# Side-chain edits to a minibinder for a cyanobacterial single-stranded DNA-binding protein

Target, single-stranded DNA-binding protein from Cyanophyceae: MTWATVTVCGYVAAKPTIRHFERGTVLCSFPVYVNRRKTEGDEVPPLKFQVEIWGNQAETAMNLLDKGARTTVTGRLDEDHYTDKEGQPATALKIRFAEVLDYGVKPAEEPAPASA

Starting minibinder, 94 residues: GNDSHYADFDDAQDALTLIARLQDVVDSGGRGAPVNLPYDENGNPEFDFRGLDLSNPRHRRRLRRFVRRRLRRLPRRFRIHRFMFEDILRQLSQ

Co-folded model of the target and the binder:
């Protein structure tokens, strides 16, 4: 068995989603963009990772993260292959069994709970 | 040897990964689902996700059959994971 881990610092690209399974297991998922250094003259799209957090940390991530938050996450690197809306093959990079190392609490917003 | 078999659940993380994939398939209605073609121990595809449309009852039946097959191979020590697969099956029956 082989595996890889990755730690990324980036921006949450959309509000996290959460799923509750029977018997109380919880999965939180959200995309993170990691900006790449621009090469002179080139536009470089960000790296995108879909983060998956299980268990009690999933509830915490759902409560503390929102679109635009800067966060550091670590977990098992993986990928899924899918067909995009144009019918072309595409790849989603995943960070599975992730933990949030830094929620990026900023002075401009309350740490948690956030008002509506 | 002691190396993991790609057709079996070697640990709880492999089970959770499949559960997360299956939930993505259900949430999308099959469209835009992962197209990873898992292979069994004989090198045959276990399920082809391409063209899956869960509004079609035949497609739901095919997916339920796949989930039940994986559930039968799940070691008994993975009781919580078993309930999560059953949750997926219930979603596919509605």

The site lay mainly on target strands and combined aromatic residues (Phe21, Trp54 and, in a loop, Phe97) with basic (Arg19, Lys94, Arg96) and acidic ones (Glu52, Asp78, Asp80). The binder met it with helices 1 and 3 and a loop. Below, target residues are labelled as such, and all others belong to the binder.

All structures and binding outcomes here were computed, and none is an experimental observation.

## Round 1

The helix 3 edit p.Phe83Tyr left the score essentially level with that of the starting design. Both rings lay against target Arg23, so the added hydroxyl appeared to contribute little. Phe83 stayed.

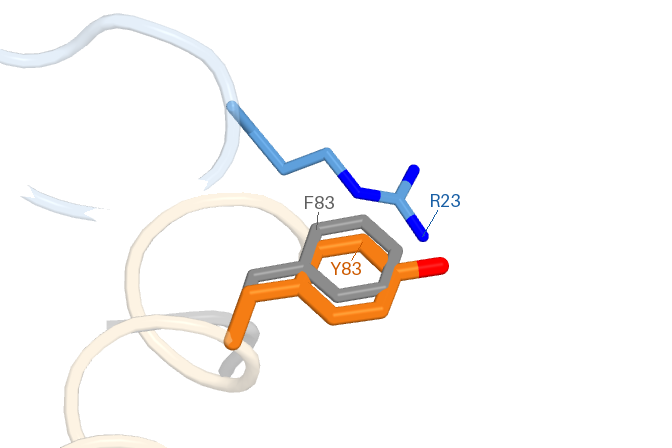
The p.Phe83Tyr edit beside target Arg23, with the old side chain gray, the new one orange and target residues blue. Dashes in these pictures mark polar contacts in a single prediction; the text goes by what most predictions agree on, which may be fewer bonds.

## Round 2

The helix 3 combination p.Phe83Glu + p.Met84Tyr + p.Asp87Lys was far inferior by the score. Phe83 had rested on target Arg23, and Met84 on target Phe21, Thr25 and Trp54, while Asp87 grazed target Phe21 and Glu22. The variant could not be placed reliably. Disrupted packing was plausible, but no single edit could be blamed.

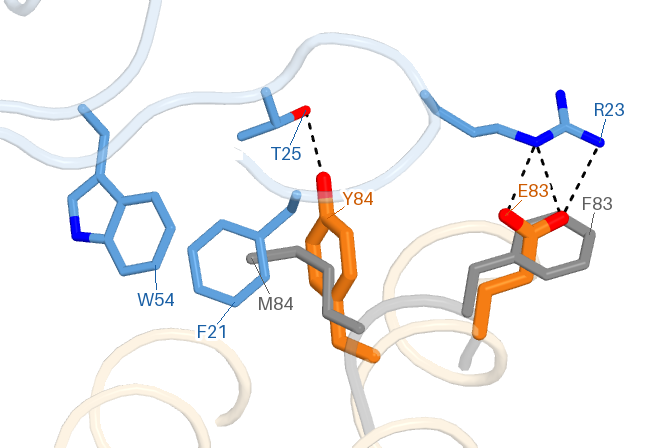
The p.Met84Tyr and p.Phe83Glu edits with target Phe21, Arg23, Thr25 and Trp54.

## Round 3

In helix 1, p.Arg21Gly proved inferior by the score. Arginine had formed salt bridges with target Asp78 and Asp80, whereas glycine held no lasting contact, and the bridge from Asp24 to target Lys94 also disappeared. Pairing with the acidic patch evidently outweighed arginine's proximity to the positive target Arg96.

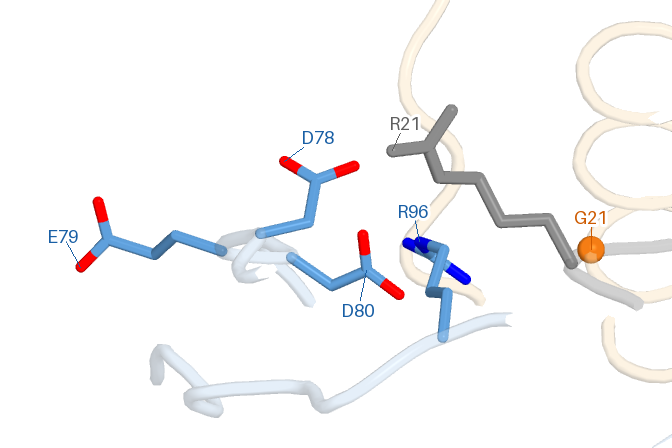
The p.Arg21Gly edit with target Asp78, Glu79, Asp80 and Arg96.

## Round 4

By the score, p.Val35Ser + p.Ile80Glu + p.Arg90Lys was superior, and it became the current lead. In the loop, Ser35 kept valine's main-chain hydrogen bond to target His81 and replaced packing with another bond to that residue's backbone. In helix 3, Glu80 gave up a faint contact with target Thr25, Lys90 preserved the salt bridge to target Glu22, and Met84 left target Trp54. The extra hydrogen bond may have helped, although it was not tested alone.

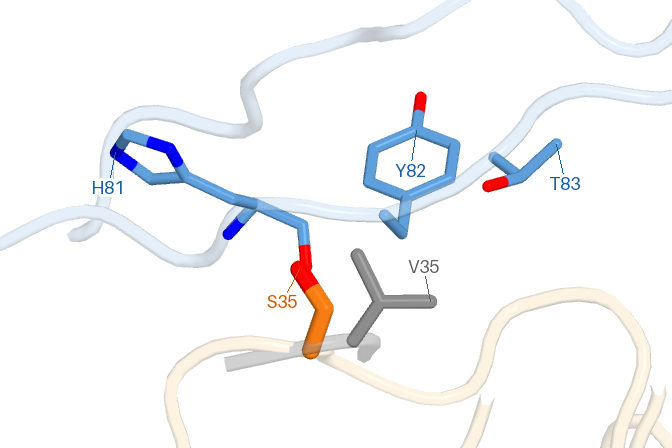
The p.Val35Ser edit with target His81, Tyr82 and Thr83.

## Round 5

The pair p.Ala20Glu + p.Ala33Thr was inferior to the current lead by the score. Ala20 in helix 1 had only skimmed the target. Glu20 reached target Leu27 and bridged to target Lys94 and Arg96, but also approached target Glu52 and Asp80, where repulsion may have outweighed those gains. Loop position 33 remained marginal to the interface.

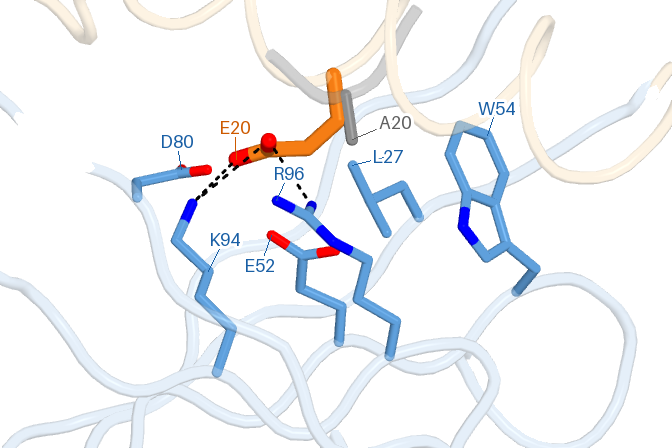
The p.Ala20Glu edit among target Leu27, Glu52, Trp54, Asp80, Lys94 and Arg96.

## Round 6

With p.Gln91Leu in helix 3, the design was superior by the score and took over as the current lead. Both side chains merely brushed target Arg19. That arginine gained a hydrogen bond from Gln23 and lost its salt bridge with Asp27, while Asn36 lost a bond to the backbone of target His81. These exchanges did not clearly explain the gain.

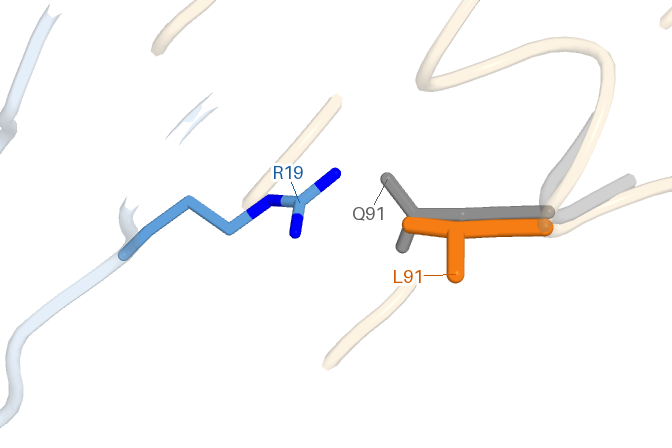
The p.Gln91Leu edit near target Arg19.

## Round 7

The combination p.Arg31Glu + p.Pro34Ala + p.Asp87Arg was inferior by a wide margin in the score. In the loop, position 31 stayed off the target and Ala34 retained proline's contact with target Asp80. In helix 3, Arg87 formed a salt bridge with target Glu22, replacing aspartate's packing on target Phe21 and Glu22 and its bond to the latter's backbone. The binder shifted, and better charge pairing at position 87 did not rescue it.

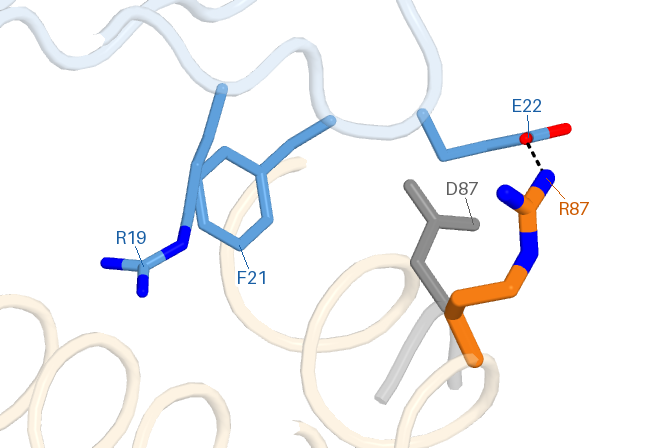
The p.Asp87Arg edit with target Arg19, Phe21 and Glu22.

## Round 8

The score placed p.Met84Val, in helix 3, as far inferior to the current lead. Valine still touched target Phe21 and Thr25, so no lost partner accounted for the drop. A short, branched side chain may have filled the space less well than flexible methionine, and is also less suited to a helix.

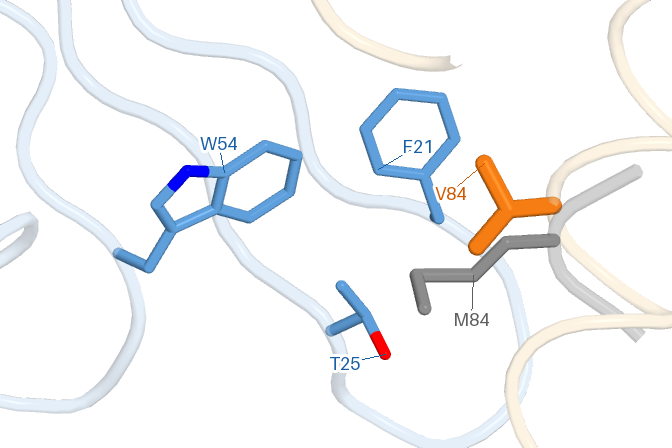
The p.Met84Val edit with target Phe21, Thr25 and Trp54.

## Round 9

For p.Leu91Glu in helix 3, the score was about unchanged. Glutamate turned a glancing contact with target Arg19 into a salt bridge, perhaps one too exposed to water to bring a net benefit. Leu91 was retained.

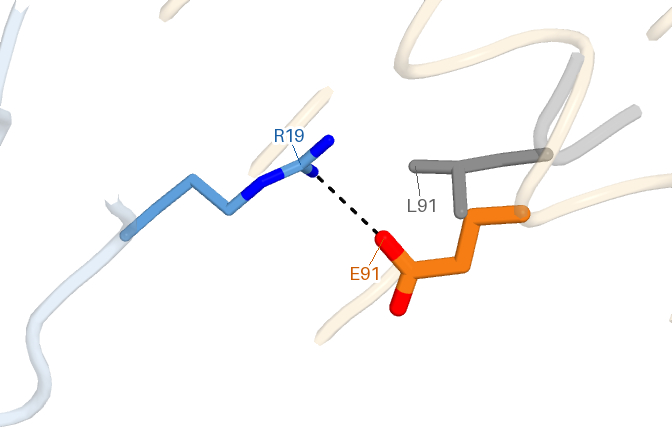
The p.Leu91Glu edit near target Arg19.

## Round 10

Alone, the loop edit p.Pro34Ala was far inferior by the score. Alanine still lay against target Asp80, but contacts along helix 1 rearranged, including loss of the hydrogen bond from Gln23 to target Arg19. Proline's rigidity may have held the loop in a useful shape. This edit could have sufficed to cause the decline in round 7.

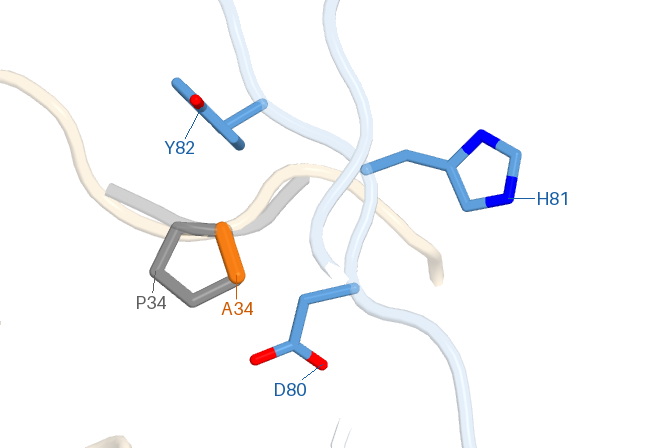
The p.Pro34Ala edit with target Asp80, His81 and Tyr82.

## Round 11

Applied to the current lead, p.Arg21Gly was inferior by the score, as in round 3. Helix 1 again lost its salt bridges to target Asp78 and Asp80, this time without changes elsewhere, which strengthened the case for a positive charge here.

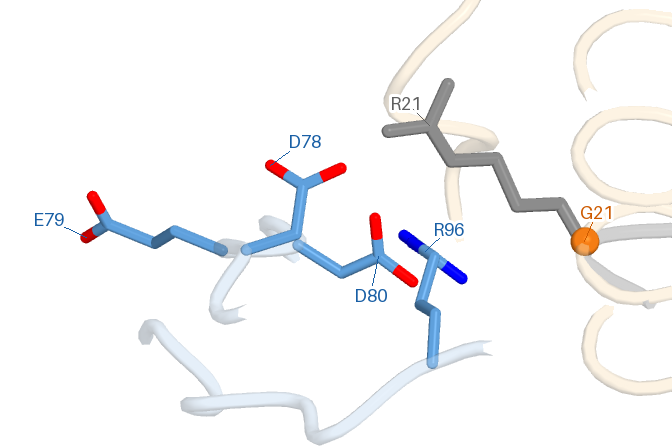
The p.Arg21Gly edit beside target Asp78, Glu79, Asp80 and Arg96.

## Round 12

Together, p.Gln23Ala + p.Glu80Trp gave a design inferior by the score. Ala23 in helix 1 still touched target Arg19 but could not hydrogen-bond to it, and Asp27 regained its bridge to that arginine. In helix 3, Trp80 settled against target Arg23, which glutamate had only grazed. The two edits' effects could not be separated.

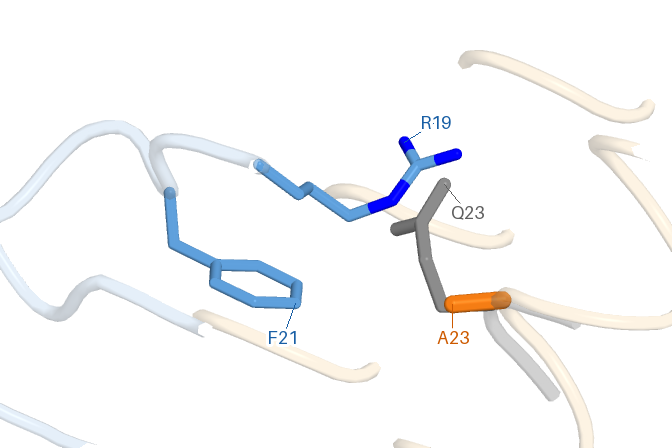
The p.Gln23Ala edit with target Arg19 and Phe21.

## Round 13

The helix 1 pair p.Ile19Phe + p.Arg21Glu was markedly inferior by the score. No dependable binding arrangement emerged. Ile19 had fitted against target Phe21 and Trp54, where a larger ring might crowd, and Glu21 would face target Asp78 and Asp80 with the same charge. Either edit could have been responsible.

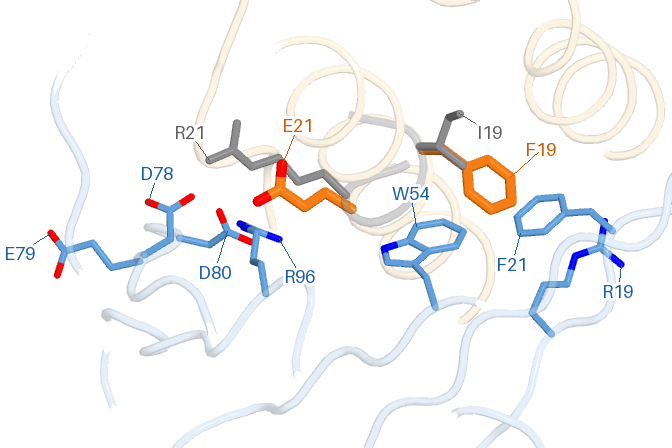
The p.Arg21Glu and p.Ile19Phe edits, laid onto the earlier design's pose, with target Arg19, Phe21, Trp54, Asp78, Glu79, Asp80 and Arg96.

## Round 14

By the score, p.Leu16Asp in helix 1 was far inferior. Aspartate remained against target Trp54 and Phe97, as leucine had been. Those rings offered no countercharge, so the likely cost was removing water from a carboxylate while giving up hydrophobic packing.

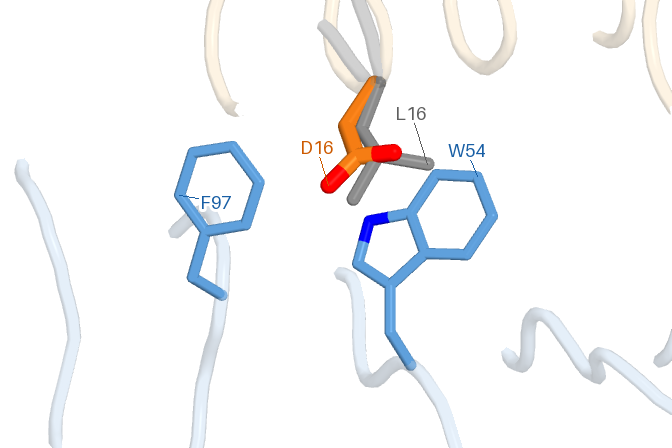
The p.Leu16Asp edit against target Trp54 and Phe97.

## Round 15

The helix 1 edit p.Thr17Asp yielded a design far inferior by the score. Aspartate kept threonine's packing on target Arg96 and added a salt bridge, but sat close to target Glu52 and Asp78. Pro34 also lost contact with target Asp80. As in round 5, repulsion from neighbouring acids may have outweighed a new ion pair.

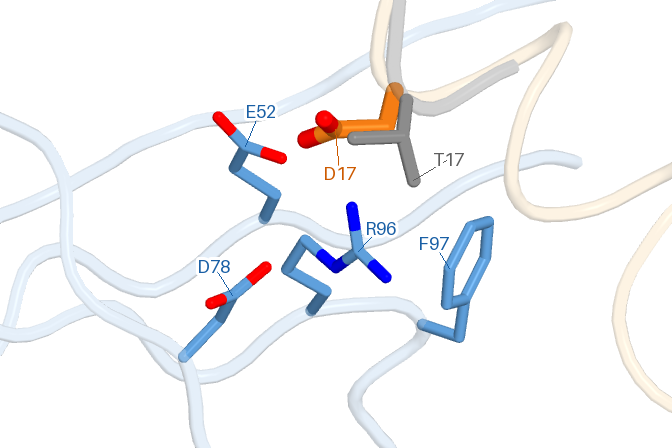
The p.Thr17Asp edit among target Glu52, Asp78, Arg96 and Phe97.

## Round 16

The score showed p.Ser35Thr + p.Glu80Ile + p.Leu91Gln to be inferior. In the loop, Thr35 kept both hydrogen bonds to target His81 and added contact with target Tyr82. The helix 3 edits restored starting residues: Ile80 grazed target Thr25 instead of target Arg23, and Gln91 lost touch with target Arg19. Undoing the gain of round 6 probably contributed.

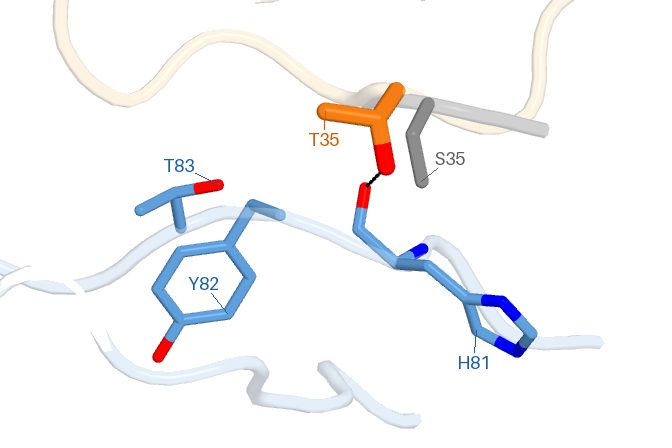
The p.Ser35Thr edit with target His81, Tyr82 and Thr83.

## Round 17

Combining p.Gln13Pro + p.Lys90Thr made the design inferior by the score. Pro13 still met target Phe97 but lost glutamine's hydrogen bond to target Arg76, and may have strained helix 1. In helix 3, Thr90 lost the salt bridge to target Glu22. Either loss could have mattered.

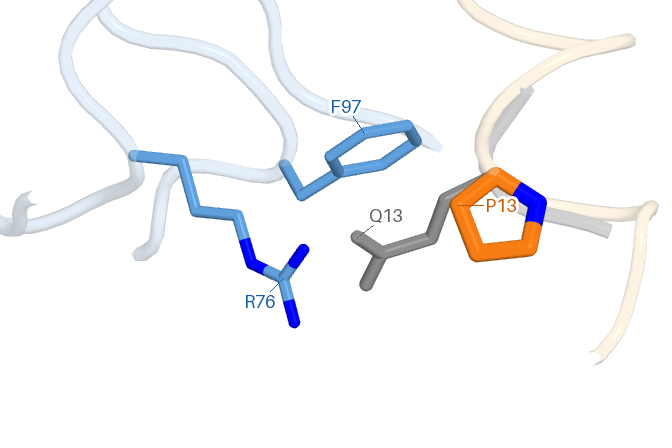
The p.Gln13Pro edit with target Arg76 and Phe97.

## Round 18

The variant p.Gln23Val + p.Ala33Gly was superior by the score and replaced the current lead. Val23 in helix 1 gave up the hydrogen bond to target Arg19 and only skimmed it and target Phe21, while Gly33 in the loop grazed target Tyr82. Asp27 regained its bridge to target Arg19, and Asn36 its bond to the backbone of target His81. Both had also returned in the inferior round 16 design, so they did not explain the gain by themselves, and neither edit could take sole credit.

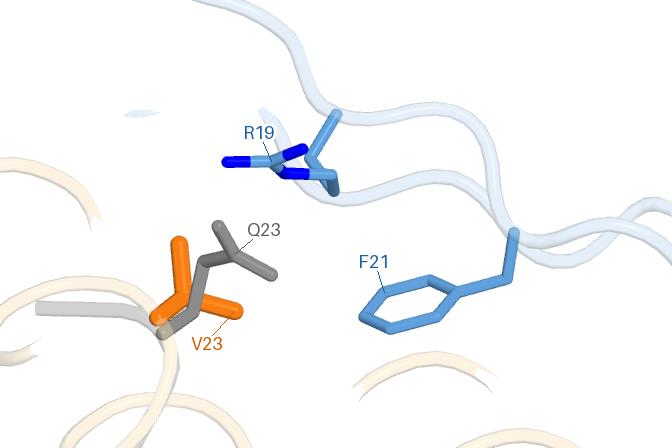
The p.Gln23Val edit with target Arg19 and Phe21.

## Round 19

The combination p.Asp24Met + p.Phe83Arg + p.Met84Ile was greatly inferior by the score. The complex could not be modelled with confidence. Methionine removed the charge through which helix 1 had paired with target Lys94. In helix 3, Arg83 would put a positive charge beside target Arg23, and Ile84 was branched like the valine of round 8. Each was a possible cause.

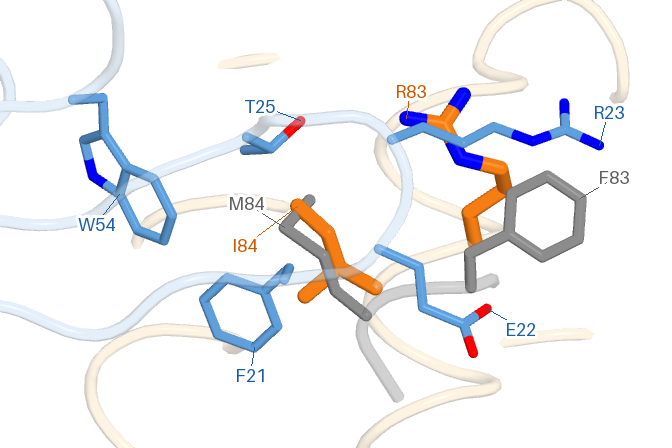
The p.Met84Ile and p.Phe83Arg edits with target Phe21, Glu22, Arg23, Thr25 and Trp54.

## Final design and target preferences

The best design, from round 18, was far superior to the start by the score and had a confidently predicted interface. It carried p.Gln23Val + p.Ala33Gly + p.Val35Ser + p.Ile80Glu + p.Arg90Lys + p.Gln91Leu.

Final sequence: GNDSHYADFDDAQDALTLIARLVDVVDSGGRGGPSNLPYDENGNPEFDFRGLDLSNPRHRRRLRRFVRRRLRRLPRRFREHRFMFEDILKLLSQ

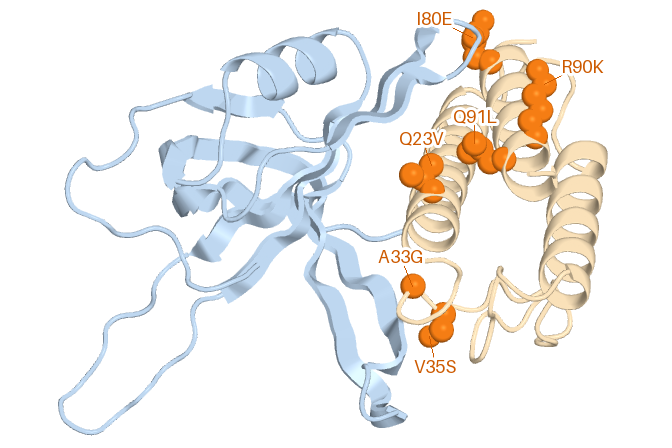
The final complex, with the target pale blue, the binder pale orange and side chains that differ from the start as orange spheres.

The predictions favored hydrophobic side chains on the target's aromatic surface: Leu16 against target Trp54 and Phe97, Ile19 against target Phe21 and Trp54, and Met84 against target Phe21 and Thr25. Position 83 accepted phenylalanine or tyrosine beside target Arg23. Around these contacts they favored Arg21 facing target Asp78 and Asp80, neutral Thr17 on target Arg96, and a loop with Pro34 and hydrogen bonds from Ser35 and Asn36 to the backbone of target His81. The final model also paired Gln13 with target Arg76, Asp24 with target Lys94, Asp27 with target Arg19 and Lys90 with target Glu22, although none was tested singly. At the edge, leucine or glutamate suited position 91.

The predictions disfavored an acid at position 16, valine at 84, and the loss of Arg21 or Pro34. They also argued against acids at 17 and, less certainly, 20, where a salt bridge to a basic target residue came with acidic neighbours.